Side-chain edits in a minibinder against an ABM domain-containing protein

The target is a bacterial ABM domain-containing protein.

Target sequence: MFNNVGWIIEGKIRKGHEAEFKAVVNEMVAATKKEGGTLNYQYYVTDDGNVLIYEHFKDSKSAHKHIDSWDNFADRWIAAAEPTRLVHLGDMPQDLRERHSGLQSTLYHPYAGFERSGGKAH

Starting binder sequence: GEELVRRLVEAGMRAFREVEKRRSQMTPREFAHELRMRAKDEMFKVLEEYGLERYRQKIYFILAQVSSAETLEEFARELERHLSAFVDKYLN

A model of the two together, with the target as the first chain:
Amino acid sequence: MFNNVGWIIEGKIRKGHEAEFKAVVNEMVAATKKEGGTLNYQYYVTDDGNVLIYEHFKDSKSAHKHIDSWDNFADRWIAAAEPTRLVHLGDMPQDLRERHSGLQSTLYHPYAGFERSGGKAH
Amino acid sequence: GEELVRRLVEAGMRAFREVEKRRSQMTPREFAHELRMRAKDEMFKVLEEYGLERYRQKIYFILAQVSSAETLEEFARELERHLSAFVDKYLN
Repeated sequence: MFNNVGWIIEGKIRKGHEAEFKAVVNEMVAATKKEGGTLNYQYYVTDDGNVLIYEHFKDSKSAHKHIDSWDNFADRWIAAAEPTRLVHLGDMPQDLRERHSGLQSTLYHPYAGFERSGGKAH
Repeated sequence: GEELVRRLVEAGMRAFREVEKRRSQMTPREFAHELRMRAKDEMFKVLEEYGLERYRQKIYFILAQVSSAETLEEFARELERHLSAFVDKYLN
């Protein structure tokens, strides 16, 4: 059974805040790229400003470290975007799930799969 | 329960009063930002006193929903509503 945890966050870029969103996201991607336990950190956008974010971690300890750094960006992100949906992935300990986000989430437990190459930034 | 909500609302209200002193020097966006930053600092101290640091992100999300309030009374009322719901959901 794989020990990975992760989440999918959906949201909307606030009208008129597109430049601010791009700036803070670029900084967050750069900072997160230095985290050895963060396996994927990917932002996807639609033409009309909907956002989907995929975050995937080696384990719960790695996810906790990522949350530690989010506080540095929190207000700028919230000012530029509105999160609307959260999905949690993996056998996530209660303390991690309670720590992450203010949104209600759907929790999906591991079913089948594998991690191909852990820990490397590309 | 009720005591934690009271302490958190009081912390938020202290922050509002402090930031409001400089309101005429700020745009509404700047005011909301300063309010969130000062309020989180005060409320995080309360969370730390209760051993509830793990809920810091939930405080950020609540502040994001209420920081556009125009008056202290509106801010306090909305903050209490969201914090009561938070306590009911996670702390029983």

The structures and binding effects described here, however plausible, are computed predictions rather than measurements.

1. Carrying H33R+R54N, the binder is predicted to bind worse than the start, which remains the working design. Binder His33 originally hydrogen-bonds to target Asp75, while binder Arg54 forms a salt bridge with target Glu98 and rests against Arg99. The edited binder cannot be placed reliably. Losing the charge pair is a plausible cost, but either edit could be responsible.

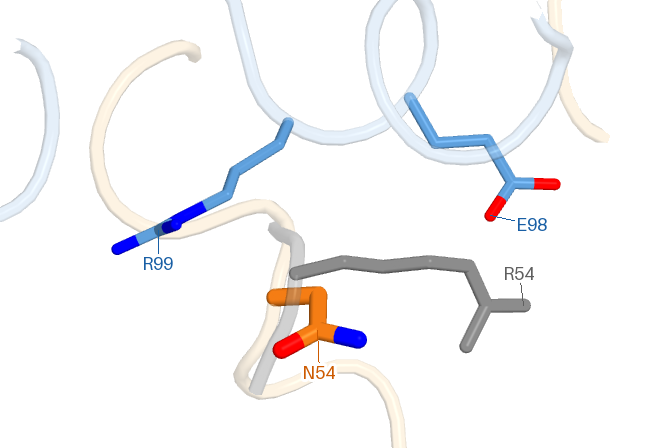
R54N beside target Glu98 and Arg99, with the old side chain gray, the new one orange and target residues blue. Dashes in these pictures mark polar contacts in a single prediction; the text counts only contacts that most of the models share.

2. Where R29Y+Y60F is made, predicted affinity slips, and neither edit is kept. Binder Arg29, on helix 2, hydrogen-bonds to target His17 and pairs with Glu20. Binder Tyr60, on helix 3, lies against target Trp70 and Ala74. The edits remove a charge and a hydroxyl, and where the new rings settle is uncertain.

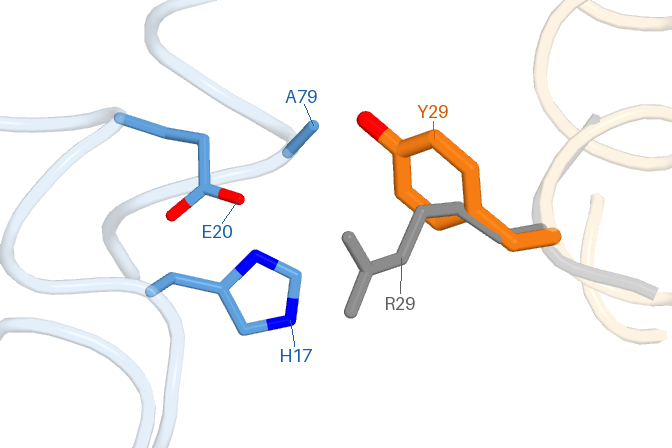
R29Y overlaid on the earlier pose, near target His17, Glu20 and Ala79.

3. Judged against the working design, H33N+R54Q confers diminished predicted binding and is dropped. No dependable complex emerges. Both amides can form hydrogen bonds, but neutral glutamine cannot reproduce the salt bridge to target Glu98, a possible weakness shared with design 1.

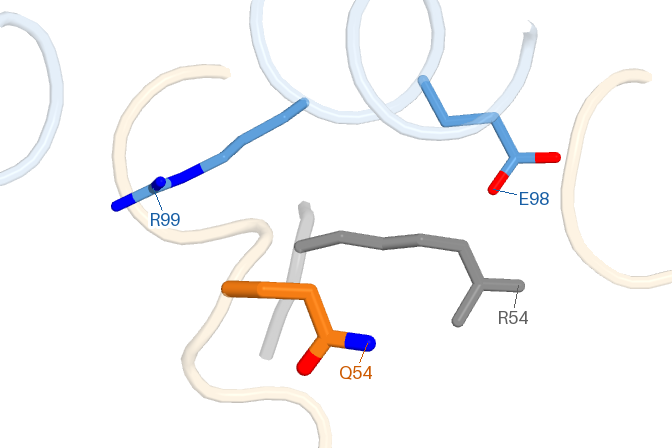
R54Q beside target Glu98 and Arg99.

4. Versus the working design, R29L is expected to bind worse and is set aside. Leucine can supply neither the hydrogen bond to target His17 nor the salt bridge to Glu20. Its placement is unresolved, but this single edit suggests that the site prefers a polar partner.

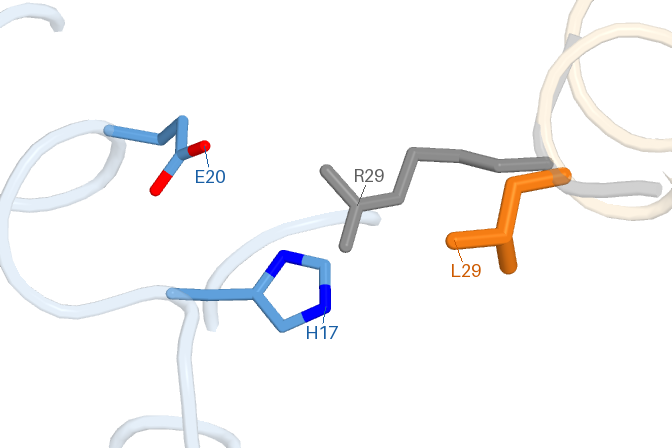
R29L overlaid on the earlier pose, near target His17 and Glu20.

5. With R54P, the model points to a looser binder with no settled position, so binder Arg54 stays. Proline gives up the charge that pairs with target Glu98 and may also constrain the binder's loop. Here a loss can be traced to position 54 alone.

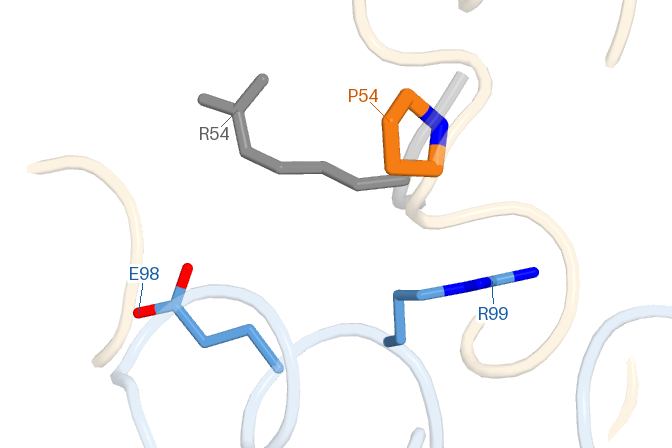
R54P beside target Glu98 and Arg99.

6. Y60F alone weakens predicted affinity and is not kept. Phenylalanine retains the ring that meets target Trp70 and Ala74, losing only the hydroxyl. That group has no modelled hydrogen bond to the target, and the new complex is uncertain, so the contacts leave the loss unexplained.

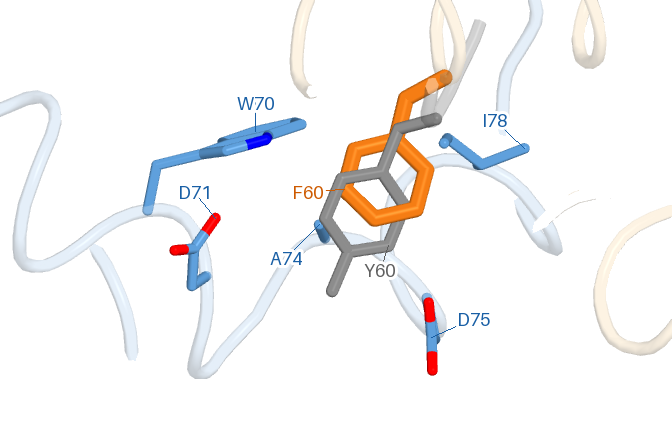
Y60F among target Trp70, Asp71, Ala74, Asp75 and Ile78.

7. Carrying R29D+Y60R, the binder is predicted to bind far better and becomes the working design. Binder Arg60 gives up tyrosine's contact with target Trp70, but forms salt bridges to Asp71 and Asp75 and lies along Ala74 and Ile78. Binder Asp29 still hydrogen-bonds to target His17, without the bridge to Glu20. Nearby, binder Gln57 moves its hydrogen bond from the target's Ser101 backbone to Trp70. Arginine's long stem and charged tip seem well suited to this partly hydrophobic, partly acidic target helix, although neither edit is tested alone.

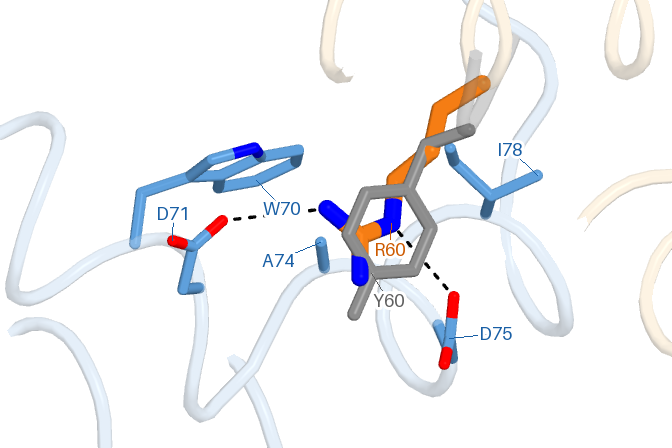
Y60R among target Trp70, Asp71, Ala74, Asp75 and Ile78.

8. Where H33Q+K40H+A64F is made, computed affinity falls sharply, and the edits are discarded. In the working design, binder His33 only grazes target Ala79, binder Lys40 pairs with target Asp75, and binder Ala64 fits against target Ile78 and Pro83. Mostly neutral histidine may forfeit the salt bridge, and phenylalanine may crowd the alanine's site, but there is no trustworthy structure to check.

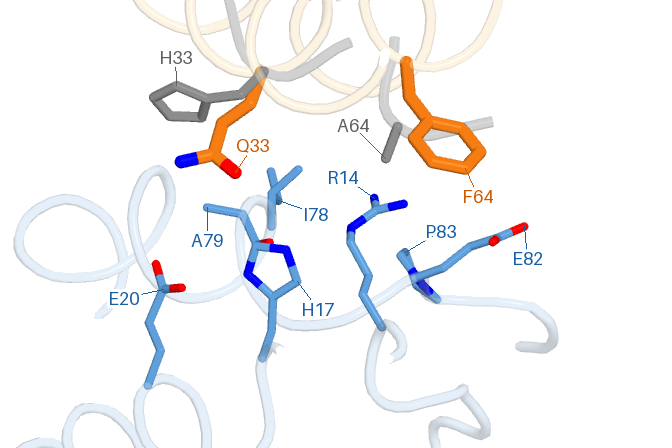
A64F and H33Q with nearby target residues, including Ile78, Ala79 and Pro83.

9. Judged against the working design, Y90F confers essentially no change in predicted binding, and the working design stands. On binder helix 4, the ring keeps its contact with target Glu98 and adds Arg97, suggesting that the hydroxyl contributes little.

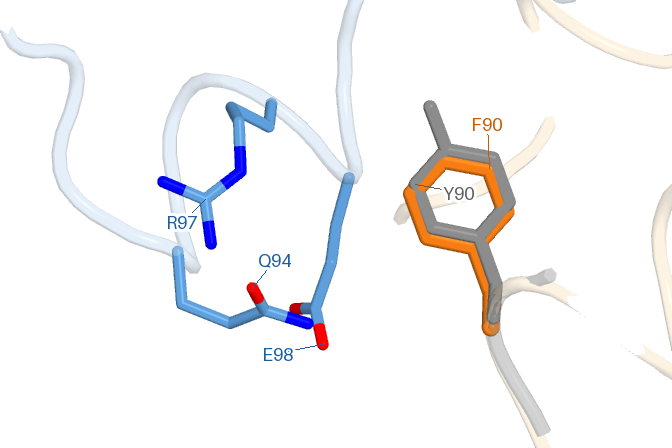
Y90F near target Gln94, Arg97 and Glu98.

10. Versus the working design, F86L is predicted to bind better and is carried forward. Neither side chain at this helix 4 position touches the target consistently, so direct contacts do not explain the gain. A change in the binder's own packing is one possibility.

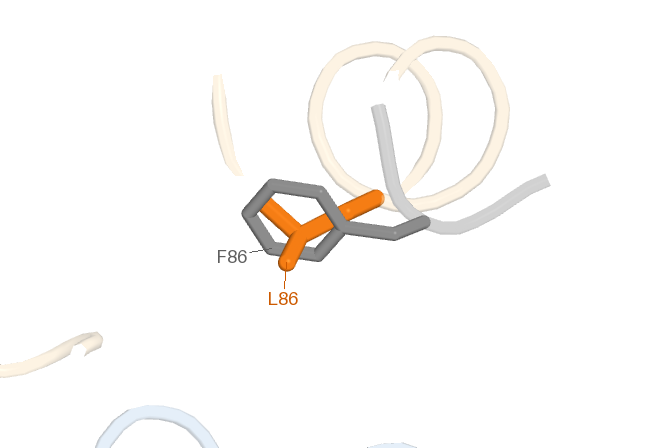
F86L, with no target residue close enough to be drawn.

11. With R36Y+Y90D, the binder is modelled as roughly on par with the working design, which is retained. Binder Arg36 touches target Ile78 but sits near the like charge of Arg14. Tyrosine removes that pairing, keeps the Ile78 contact and hydrogen-bonds to target Asp75. Meanwhile, binder Asp90 loses the ring's packing against target Arg97 and Glu98, only brushing the latter. A gain and a loss may cancel, or both may be small.

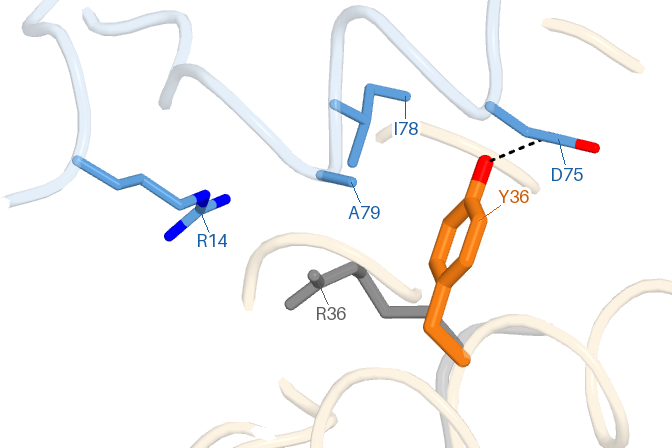
R36Y near target Arg14, Asp75, Ile78 and Ala79.

12. K58E+A64Y+Q65L greatly weakens predicted affinity and is rejected. Beforehand, binder Lys58 hydrogen-bonds to the target backbone at Arg97 and His100 and lies against Glu98. Binder Ala64 and Gln65 touch target Pro83 and Leu103, respectively. The new arrangement is undetermined, but glutamate could repel target Glu98, and a large ring again replaces the small alanine, as in design 8.

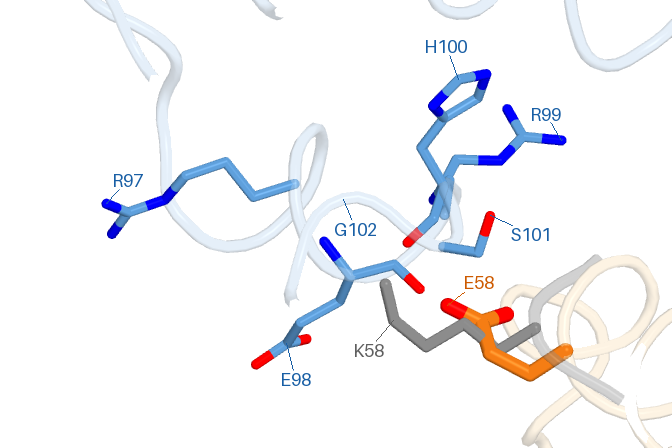
K58E beside the target stretch from Arg97 to Gly102.

13. Carrying R54L+Y55H, the binder is expected to bind far worse, so its loop stays unchanged. Both original residues grip target Glu98, binder Arg54 through a salt bridge and Tyr55 through a hydrogen bond. The design finds no convincing fit. Loss of the charge would agree with the earlier edits at position 54, though histidine may add to the cost.

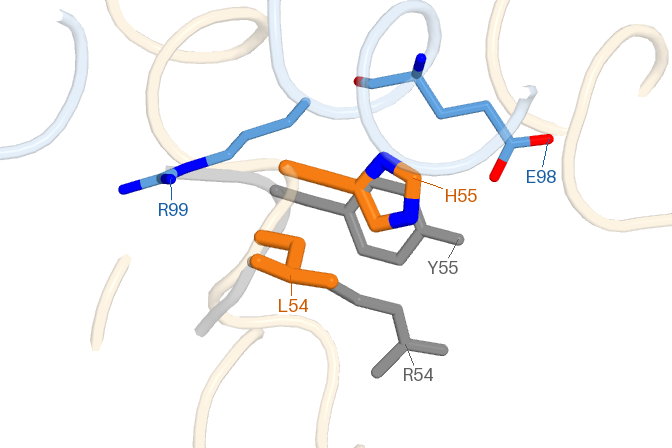
R54L and Y55H beside target Glu98 and Arg99.

14. Where R54L+R60M is made, predicted affinity drops steeply, and both arginines are retained. Their hydrophobic replacements cannot form the salt bridges from binder position 54 to target Glu98, or from position 60 to target Asp71 and Asp75. No reliable complex is obtained, consistent with a need for positive charge opposite these acids.

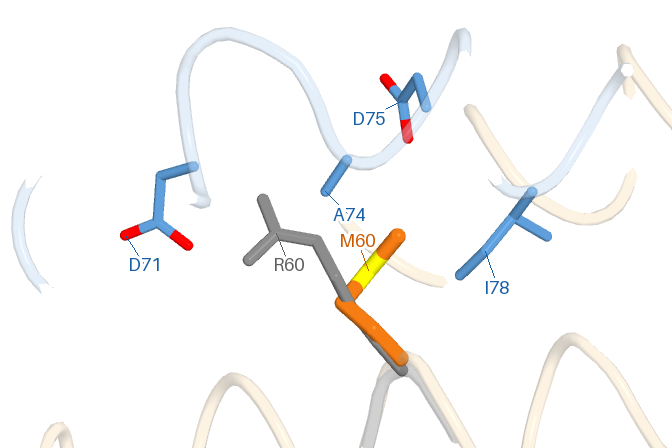
R60M near target Asp71, Ala74, Asp75 and Ile78.

15. Judged against the working design, Y55F+K58A confers improved predicted binding, and both edits are adopted. Binder Phe55 still leans on target Glu98 without tyrosine's hydrogen bond. Binder Ala58 loses lysine's bonds to the target backbone and touches Ser101 instead. Binder Phe61 leaves target Trp70 and Ser101, while target Gly102 gains packing from binder Phe61 and Ile62 and a backbone hydrogen bond from binder Gln65. The smaller side chains may let helix 3 settle against this target loop, outweighing the lost bonds.

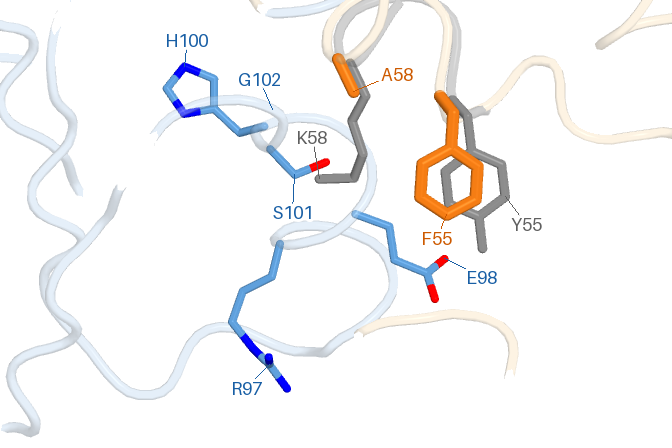
K58A and Y55F near target Arg97, Glu98, His100, Ser101 and Gly102.

16. Versus the working design, R56H+Q57T+Y90F binds better in the prediction and takes its place. Binder position 56 has no stable target contact before or after, and Thr57 preserves glutamine's hydrogen bond to target Trp70. Binder Phe90 keeps target Glu98 and Ser101, adds Arg97, and hydrogen-bonds through its own backbone to target Gln94. Binder Phe61 gains target Trp70 and Ile78, while binder Arg60 loses target Asp71 and Ile78. Since Y90F alone is neutral in design 9, the benefit may depend on the other edits or the changed surroundings.

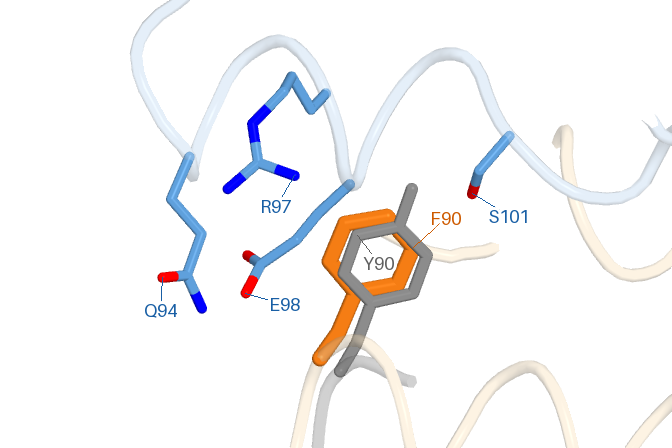
Y90F near target Gln94, Arg97, Glu98 and Ser101.

17. With M37G+L86E+K89I, the binder is predicted to be looser, and the edits are left behind. Binder Gly37 loses methionine's packing against target Asp75. Binder Leu86 only skims the target loop, whereas glutamate hydrogen-bonds to its backbone at Gly102, Leu103 and Gln104. Binder Ile89 makes faint contact with target Gln94 and Arg97, where lysine makes no lasting one. Binder Phe61, Ile62 and Gln65 all lose target Gly102. The new bonds apparently fail to repay these losses, and glycine may also destabilize helix 2.

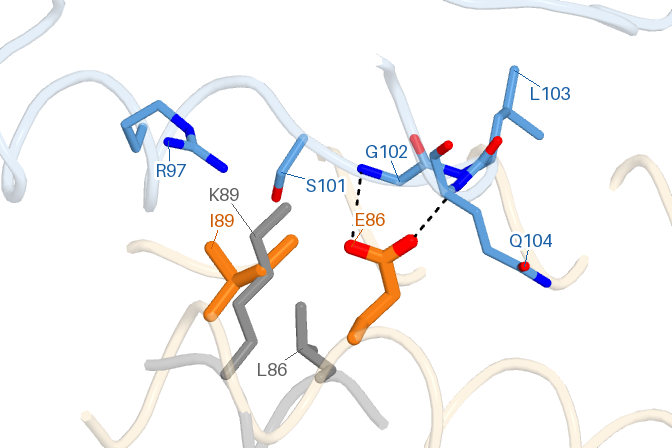
L86E and K89I near target Arg97 and Ser101 through Gln104.

18. F61L+F90S weakens computed affinity severely and is not adopted. Binder Phe61 spans target Trp70, Ile78, Pro83, Leu86, Gly102 and Leu103, of which leucine reaches only Pro83 and Gly102. Binder Ser90 keeps the backbone bond to target Gln94 and the Glu98 contact, but loses Arg97 and Ser101. Binder Thr57 also loses its bond to target Trp70. Although binder Arg60 regains target Asp71 and Ile78, the lost aromatic packing probably dominates, with each ring's share unknown.

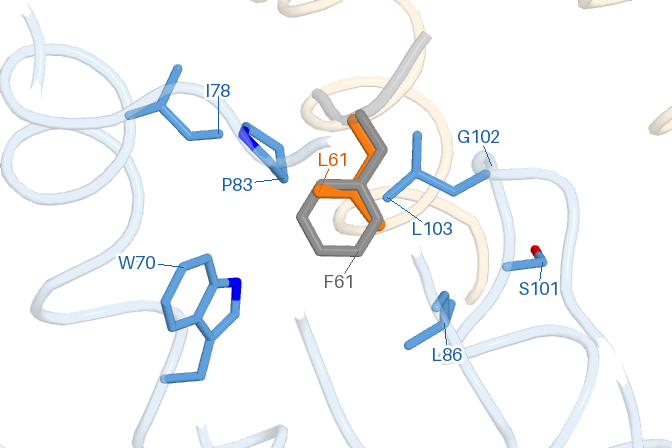
F61L among target Trp70, Ile78, Pro83, Leu86, Gly102 and Leu103.

Design 16 is the best overall and is predicted to bind far better than the start. It carries R29D+Y55F+R56H+Q57T+K58A+Y60R+F86L+Y90F.

Final binder sequence: GEELVRRLVEAGMRAFREVEKRRSQMTPDEFAHELRMRAKDEMFKVLEEYGLERFHTAIRFILAQVSSAETLEEFARELERHLSALVDKFLN

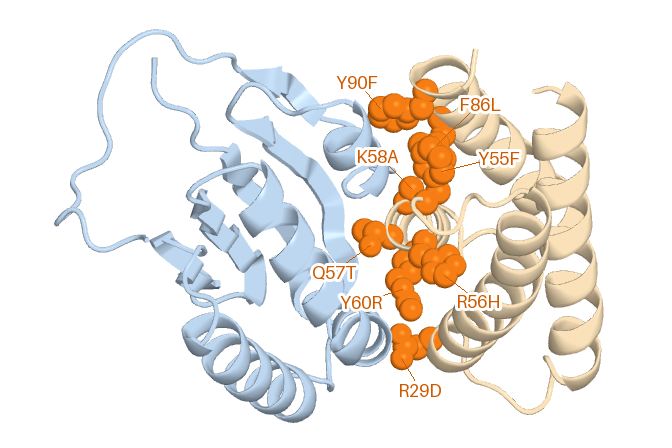
The final complex, with the target pale blue, the binder pale orange and side chains that differ from the start as orange spheres.

Against this target, the predictions favor a hydrophobic center flanked by positive charges. Binder Phe61 covers the patch around target Trp70, Ile78, Pro83 and Leu103. On one side, binder Lys40 and Arg60 pair with target Asp75. On the other, binder Arg54 pairs with target Glu98, with binder Phe55 and Phe90 packed alongside. The best design also has alanines at binder positions 58 and 64, leucine at 86, and polar side chains at 29, 57 and 65 that hydrogen-bond to target His17, Trp70 and the Gly102 backbone, respectively.

Single edits argue against leucine at binder position 29, proline at 54 and phenylalanine at 60. Combined edits suggest, less directly, avoiding neutral replacements for the salt-bridging residues, glycine at 37, an acid at 58, a smaller side chain at 61 and bulky rings at 64. They also favor keeping helix 3 against target Gly102 over adding hydrogen bonds at the expense of that fit.